The target is a DUF2203 family protein from a Planctomycetota bacterium.

Target sequence: MDDLNTTSEVLDVATARQRLTEVRPVVETIMHLAREARATDAQRAEAVRLGDRALENQLNSGLADKRTELQERIRELNRLGAILKDPMNGLIDFYTWAGGDMAFLCWRHGEDTIEYWHGLEDGYPGRRPVAELGEPS

Starting nanobody, numbered sequentially along the chain: QVQLAETGGGLVQPGGARTLSCAASESNDIPLARGWYRQAPGKPRELVAEILANGGTVYGDSLKGRFTISRDNAANTVNLQMNNLAPEDTALYYCNAGVLPLVESKPYWGQGTQVTVSS

Structure prediction before any mutation:
């Protein structure tokens, strides 16, 4: 059940950069959980192949716990205005305006700050510098 | 793997209303965001509305005020209420869902439902 208002924020570059302080550790937790879930799922698949039902059941329980925590971390990202795009690589977007059109500010874990934007369907490969969104000084 | 099914399309008169519904199959995958896009002939696909995992909503720029997205968790559906429809709203409407299948994130798309507003 949702506990926030019905309209998500559309952010400018400055606000998104400020949010990144709180967003970054959440993304890092998500990345860690996603990698652990992937490793656990590989062990579960091996347990299935070997017919080890007790181990399979134990690993399924651990995966369910990780799913629950991932869901909470994703909701936390959304409350901060961030939208998860790739949990393994720590890719997130924020809704923004590019001129009169809605777009995404894009950040990938490992980047110092938000420096790129792209159209709603352009994705990571279509990223362009945020300098294009402001007036030249 | 998630399967999405759109319903509610059809022919409507200008000024009319329509509710589209997108049912998702049950899945152990983690839902991220779900939304509606539309594509008119000869135009690129555009965002109509998206509802995030936390319930926050986003609307396409040209659609604010006329369309409302909502989610029914018990029915596992996402609905789009469209009001005051005009011929320019004629399009194939797709629902989508982002999910985490524990290996990699990718969006899933429905096959689309046609909304045609008579001119």
């Amino acid at each position: 059940m949702d506990d926030l208002n019905t309209t998500s924020e559309v952010l400018d570059v400055a606000t998104a950069r400020q949010r990144l302080t709180e967003v970054r550790p959440v993304v890092e937790t998500i990345m860690h959980l996603a990698r652990e879930a992937r490793a656990t799922d590989a062990q579960r698949a091996e347990a299935v192949r070997l017919g080890d039902r007790a181990l399979e059941n134990q690993l399924n329980s651990g995966l369910a716990d990780k799913r629950t925590e991932l869901q909470e971390r994703i909701r936390e990202l959304n409350r901060l205005g961030a939208i998860l795009k790739d949990p393994m690589n720590g890719l997130i977007d924020f809704y923004t305006w590019a001129g009169g059109d809605m777009a995404f500010l894009c950040w990938r874990h490992g980047e110092d700050t938000i420096e790129y934007w792209h159209g709603l369907e352009d994705g990571y490969p279509g990223r362009r510098p945020v300098a294009e969104l402001g007036e030249p000084s | 793997q998630v399967q999405l099914a759109e319903t509610g399309g059809g022919l409507v008169q200008p000024g009319g209303a329509r509710t589209l519904s997108c049912a998702a199959s049950e899945s152990n995958d983690i839902p991220l965001a779900r939304g509606w896009y539309r594509q008119a002939p000869g135009k690129p696909r555009e965002l109509v509305a998206e509802i995030l995992a936390n319930g926050g909503t986003v609307y396409g720029d040209s659609l604010k005020g006329r369309f409302t997205i909502s989610r029914d968790n018990a029915a596992n559906t996402v609905n789009l209420q469209m009001n005051n429809l005009a011929p320019e709203d004629t399009a194939l409407y797709y629902c989508n869902a982002g999910v985490l299948p524990l290996v990699e994130s990718k969006p899933y798309w429905g096959q689309g439902t046609q909304v045609t507003v008579s001119s």

None of these binders has been made or assayed, and all structures and effects on binding are predictions.

## Design 1: L32R and S105D

What happens when the starting nanobody, the first template, receives L32R in CDR1 and S105D in CDR3?

Result: Predicted binding is much weaker, and the template stays. Binder L32 rests against target I74 and L84, while binder S105 only grazes target K85 and P87. The mutant cannot be placed reliably on the target. A charged arginine probably suits that hydrophobic patch poorly, but either mutation could be responsible.

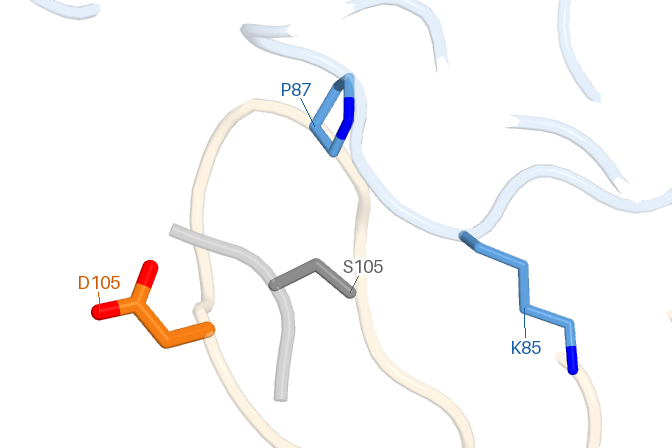
S105D is laid onto the template's pose near target K85 and P87, with the old side chain gray, the new one orange and target residues blue. These views use one predicted model apiece and draw its polar contacts as dashes; the text follows the consensus of the predictions, so the two can differ.

## Design 2: K106Q

How does the nanobody respond to K106Q, which removes a positive charge from CDR3?

Result: This is a far poorer predicted binder, so lysine is kept. Binder K106 has no consistent contact with the target, yet the glutamine version has no dependable binding position. The contacts do not explain the loss.

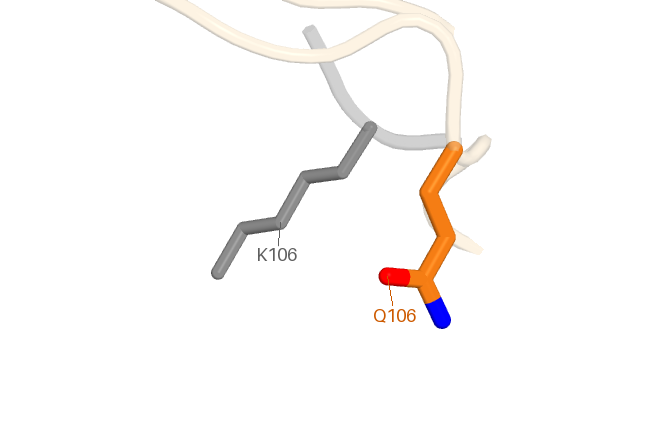
K106Q is laid onto the template's pose, with no target residue close enough to be drawn.

## Design 3: L52Y and T57N

What do L52Y and T57N do together in CDR2?

Result: They make predicted binding much weaker, and both are dropped. Binder L52 fits against target N78 and I83. Binder T57 pairs its backbone with target T6 and S8, and its side chain also hydrogen bonds to the T6 backbone. The mutant's placement is uncertain. Tyrosine may be too bulky, or asparagine may disturb the pairing, but this design cannot separate the two.

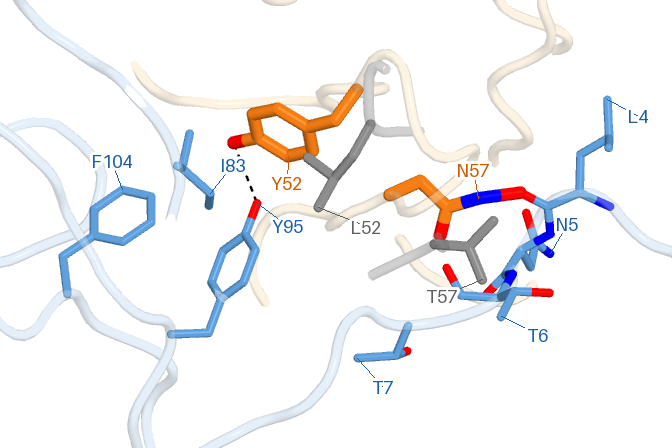
T57N and L52Y are shown with target residues including T6, I83 and Y95.

## Design 4: E50G

What follows from E50G, which removes a CDR2 side chain entirely?

Result: The design is a much poorer predicted binder and is set aside. The carboxylate of binder E50 hydrogen bonds to target Y95, on a strand. Glycine cannot make that bond, and no convincing complex emerges. The lost bond is a likely cause, though added backbone flexibility could contribute.

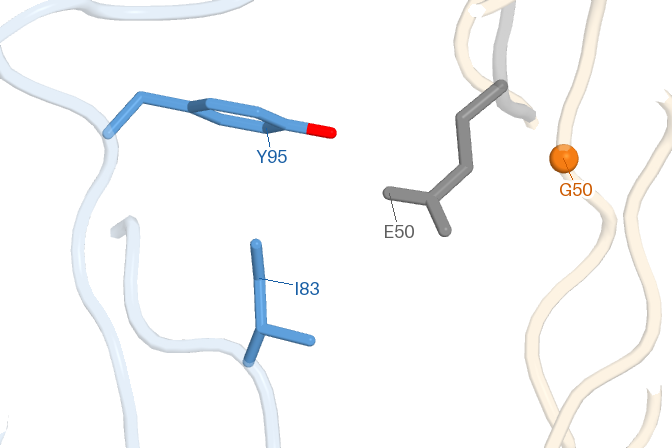
E50G is shown beside target I83 and Y95.

## Design 5: P31V and T57V

How does the design fare with P31V in CDR1 and T57V in CDR2?

Result: Predicted binding is stronger, and this becomes the template. Binder P31 only brushes target Q71, and V31 makes no lasting contact. Binder V57 gives up threonine's side-chain contacts with target T6 but keeps the backbone pairing with T6 and S8, an extended arrangement that suits β-branched residues. In CDR3, binder V103 gains contacts with target A34, R38 and M88. The benefit may come from this subtle reseating, but neither mutation can take the credit alone.

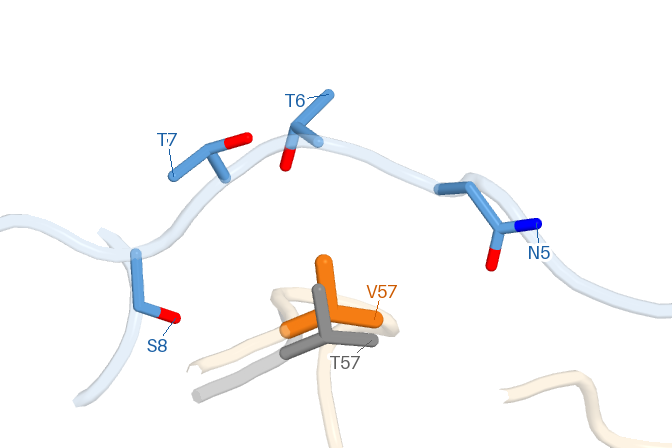
T57V is shown alongside target N5, T6, T7 and S8.

## Design 6: V58P

What is the effect of placing a proline in CDR2 with V58P?

Result: It gives a far poorer predicted binder, and valine stays. Binder V58 nestles against target S8, Y95 and M102, whereas the proline version finds no reliable fit. Proline constrains the backbone and lacks an amide hydrogen, so it may spoil both this packing and the neighboring backbone pairing.

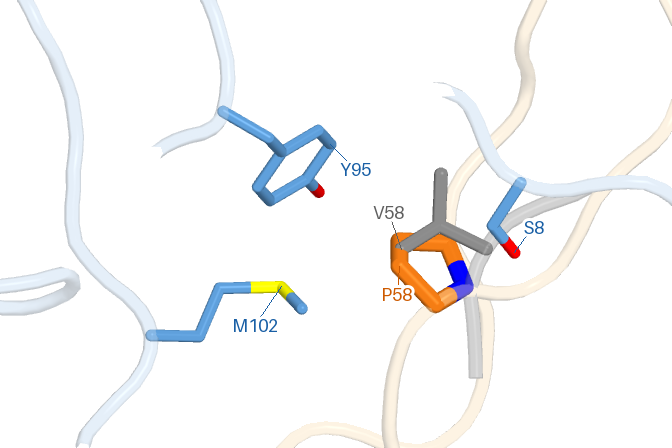
V58P is shown with target S8, Y95 and M102.

## Design 7: G55R and S105L

What changes with G55R in CDR2 and S105L in CDR3?

Result: Predicted binding becomes much weaker, and neither mutation is kept. Binder G55 lightly touches target T6, while R55 forms a salt bridge with target E9 but sits near the like charge of target R19. In this template, binder S105 hydrogen bonds to the target K85 backbone, and leucine, lacking a hydroxyl, merely grazes that residue.

The whole nanobody also shifts. It gains some contacts, including binder Y59 with target L120, but framework R45 loses its salt bridge to target E121, and framework L47 leaves target Y95 and L120. These losses plausibly outweigh the gains.

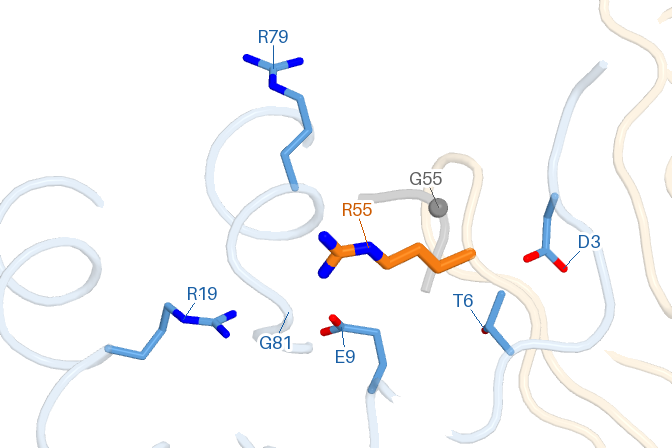
G55R is shown with the template laid onto the new pose, near target residues including T6, E9 and R19.

## Design 8: L52F and Y59F

What comes of introducing phenylalanines into CDR2 with L52F and Y59F?

Result: The pair makes a much poorer predicted binder, leaving the template unchanged. Binder L52 lies against target N78 and I83, and binder Y59 has only marginal contact with target M102. The mutant has no trustworthy placement. Together with design 3, this suggests that an aromatic ring crowds position 52, although both designs carry a second mutation.

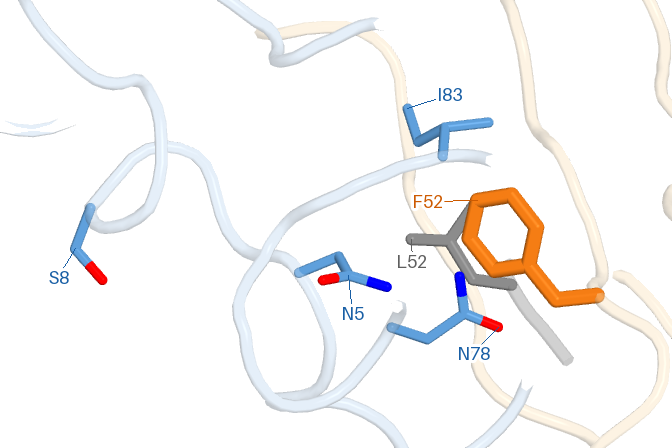
L52F is shown among target N5, S8, N78 and I83.

## Design 9: S105T

What does S105T, which adds a methyl group in CDR3, do?

Result: It yields a better predicted binder and the new template. Binder T105 keeps serine's hydrogen bond to the backbone of target K85, on a strand. Elsewhere, binder I30 gains contact with target I74. Threonine's branched side chain may steady CDR3 while preserving the hydroxyl, though the bond itself does not explain the gain.

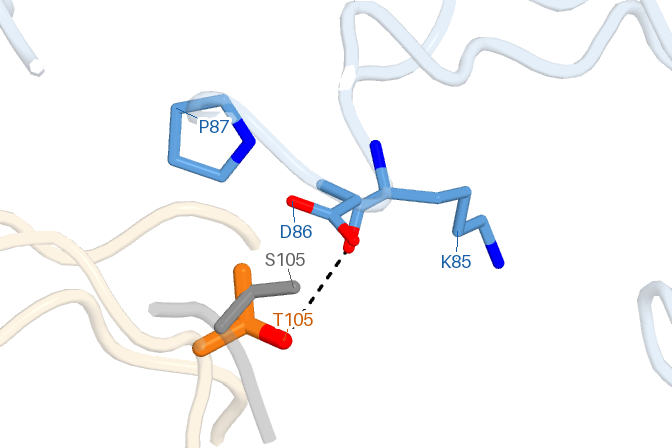
S105T is shown next to target K85, D86 and P87.

## Design 10: G55N

How does G55N, a small polar substitution in CDR2, compare with the template?

Result: Predicted binding is weaker, so glycine remains. Binder G55 skims target L4, N5 and T6 in the N-terminal loop. Asparagine skims only N5 and T6, and adds no hydrogen bond. The contacts say little here, but glycine's small size or backbone freedom may suit this turn.

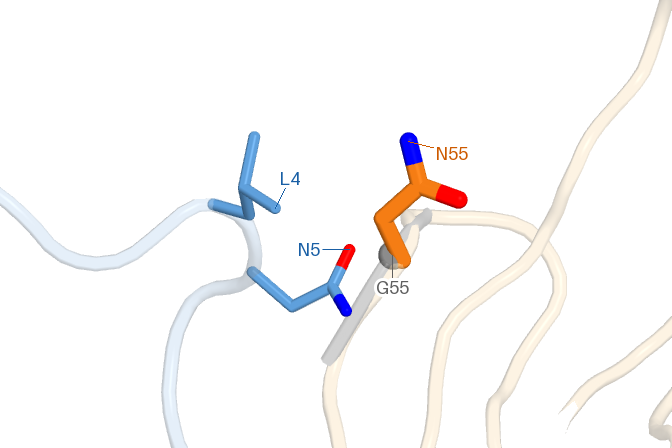
G55N is shown near target L4 and N5.

## Design 11: V58A

What happens when V58A shortens a hydrophobic side chain in CDR2?

Result: The nanobody is a far poorer predicted binder, and the mutation is discarded. Binder V58 reaches target Y95 and M102, but alanine reaches only Y95. More distant contacts go too: binder I30 with target I74, binder N54 with target R75, and binder V103 with target A34. Valine appears to fill a space that helps seat the whole nanobody.

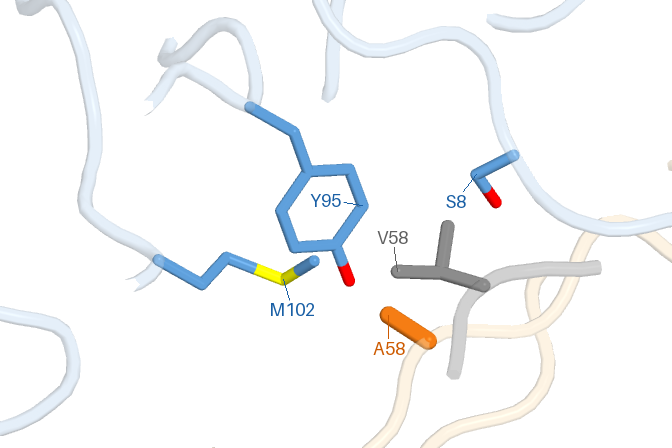
V58A is shown with target S8, Y95 and M102.

## Design 12: G56E

What does G56E, which adds a negative charge to CDR2, do to the design?

Result: Predicted binding is far weaker, and the template stands. Binder G56 passes close to target T6 and S8, with little contact. With glutamate, the complex cannot be modelled with confidence. A long, charged side chain may not fit beside this target loop, or CDR2 may need glycine's flexibility.

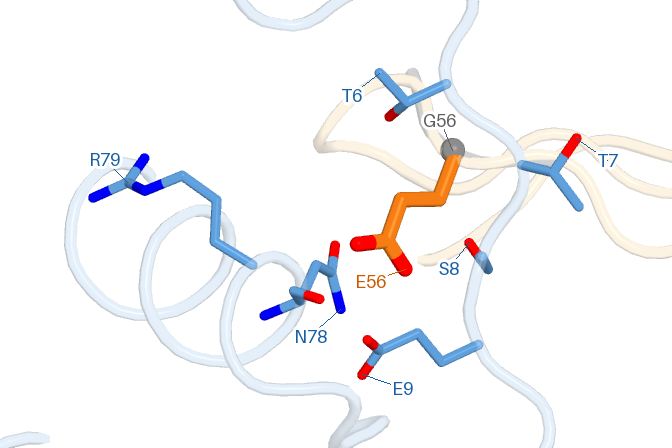
G56E is laid onto the template's pose near target residues including T6, S8, E9 and R79.

## Design 13: L32T

How does L32T, a smaller and more polar choice in CDR1, perform?

Result: It is a poorer predicted binder and is not carried forward. Binder L32 leans on I74 in a target helix, which threonine hardly reaches. This isolated mutation suggests that the site favors a hydrophobic side chain of leucine's length, a reading that also fits design 1.

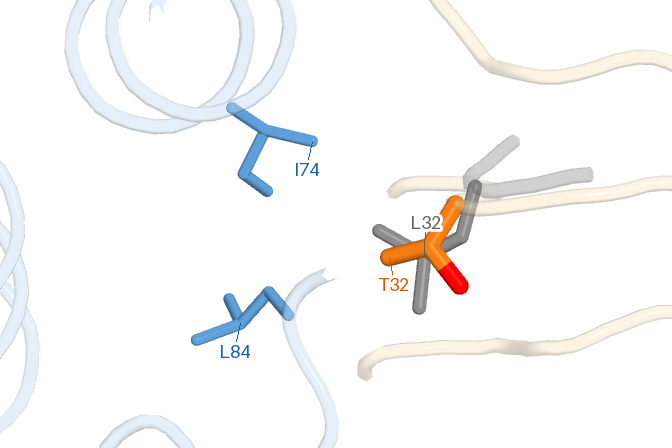
L32T is shown facing target I74 and L84.

## Design 14: V58R

What is the outcome of V58R, which puts a long, charged side chain in CDR2?

Result: Much weaker predicted binding leaves the template as it is. Valine's contacts with target Y95 and M102 give way to an uncertain placement of the whole nanobody. Arginine is probably too large and polar for this spot. With the proline and alanine results, this points to a close fit for valine's size and shape.

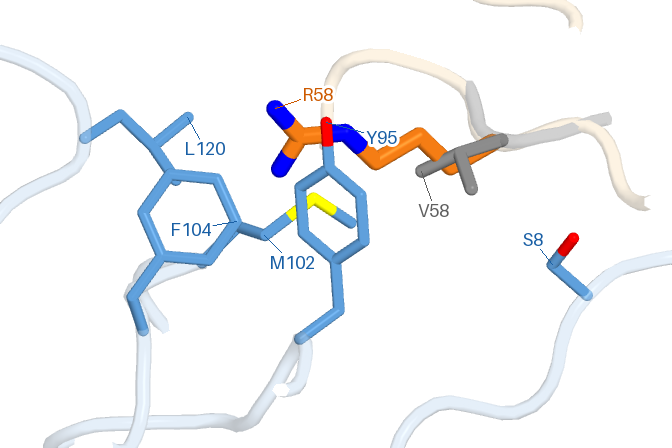
V58R is laid onto the template's pose among target residues including Y95, M102 and F104.

## Design 15: E50M

What happens when E50M replaces a CDR2 acid with a nonpolar residue of similar length?

Result: The design is a much poorer predicted binder, so glutamate stays. Binder M50 loses the hydrogen bond to target Y95 and makes no stable contact in its place. Binder V57 picks up target N5, but binder I30 leaves target I74, and binder V103 leaves target A34 and M88. Since glycine also fares badly, position 50 seems to need polar bonding rather than bulk alone.

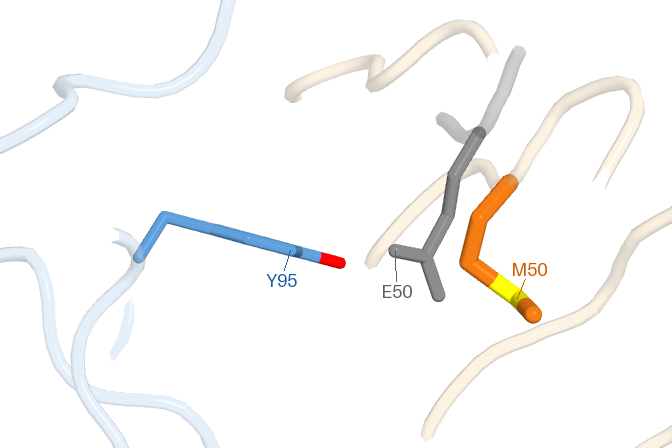
E50M is shown opposite target Y95.

## Design 16: L100M

What is the effect of L100M, an exchange of hydrophobic residues in CDR3?

Result: Predicted binding is stronger, and the mutation joins the template. Binder M100 sits against P87 in a target loop, just as leucine does, and binder T105 now also rests against target K85. The flexible, unbranched methionine may let CDR3 settle more closely onto this surface.

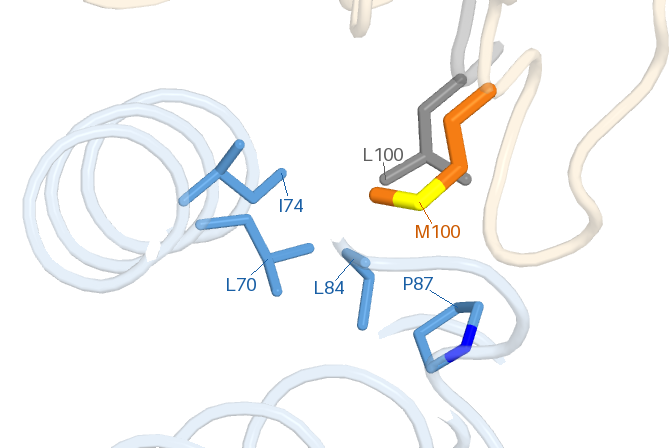
L100M is shown with target L70, I74, L84 and P87.

## Design 17: V57T

What happens when V57T restores the original threonine in CDR2?

Result: Predicted binding is about the same, and the template keeps valine. Both residues pair their backbone with target T6 and S8, so that pairing seems to matter more than the choice between these similar shapes. This hints that P31V contributes to the gain in design 5, although the template has changed since then.

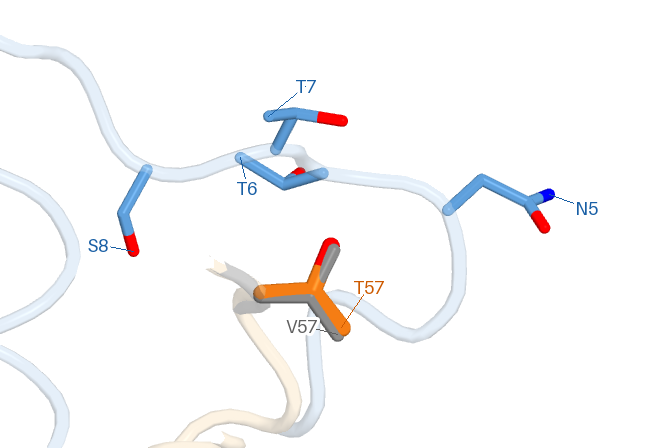
V57T is shown alongside target N5, T6, T7 and S8.

## What the target favors

The best design overall is design 16, which carries P31V, T57V, L100M and S105T. It is a far better predicted binder than the starting nanobody, and its interface is modelled with confidence.

Final sequence: QVQLAETGGGLVQPGGARTLSCAASESNDIVLARGWYRQAPGKPRELVAEILANGGVVYGDSLKGRFTISRDNAANTVNLQMNNLAPEDTALYYCNAGVMPLVETKPYWGQGTQVTVSS

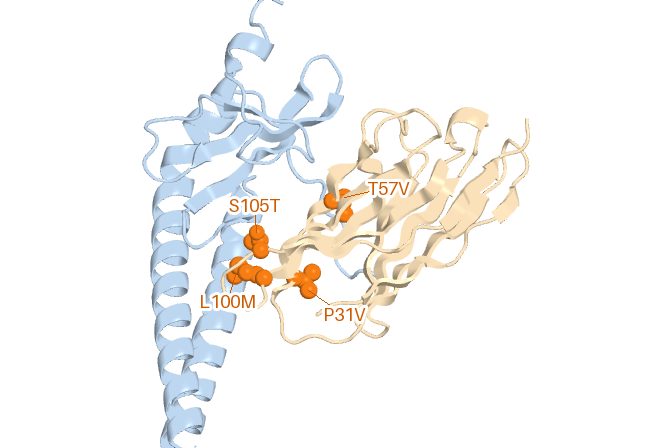
The final complex has the target in pale blue and the binder in pale orange, with side chains that differ from the start as orange spheres.

In CDR2, the predictions favor glutamate at binder position 50 to bond with target Y95, and valine at 58 to fit against target Y95 and M102. Position 57 takes valine or threonine, paired by its backbone with target T6 and S8. Glycine is preferred at 55 and 56, and leucine is the safest choice at 52, beside target N78 and I83.

In the other loops, the predictions favor leucine at binder position 32 against target I74, methionine at 100 against target P87, and threonine at 105, bonding to the target K85 backbone. Binder V31 and K106 are worth keeping, though direct contacts explain neither.

Positions never mutated here complete the modelled interface. Binder N28 and I30 meet target R67, the backbones of binder A53 and N54 bond to target N78, and binder V103 covers target A34 and M88. In the framework, R45 pairs with target E121, and L47 lies against target Y95 and L120.

The predictions argue against losing the hydrogen bond at 50, shrinking 32 or 58, placing proline or arginine at 58, and adding side chains at 55 or 56. Less certainly, they disfavor aromatic rings at 52 and charge at 32. Overall, they favor modest changes that preserve the existing hydrogen bonds and hydrophobic fit.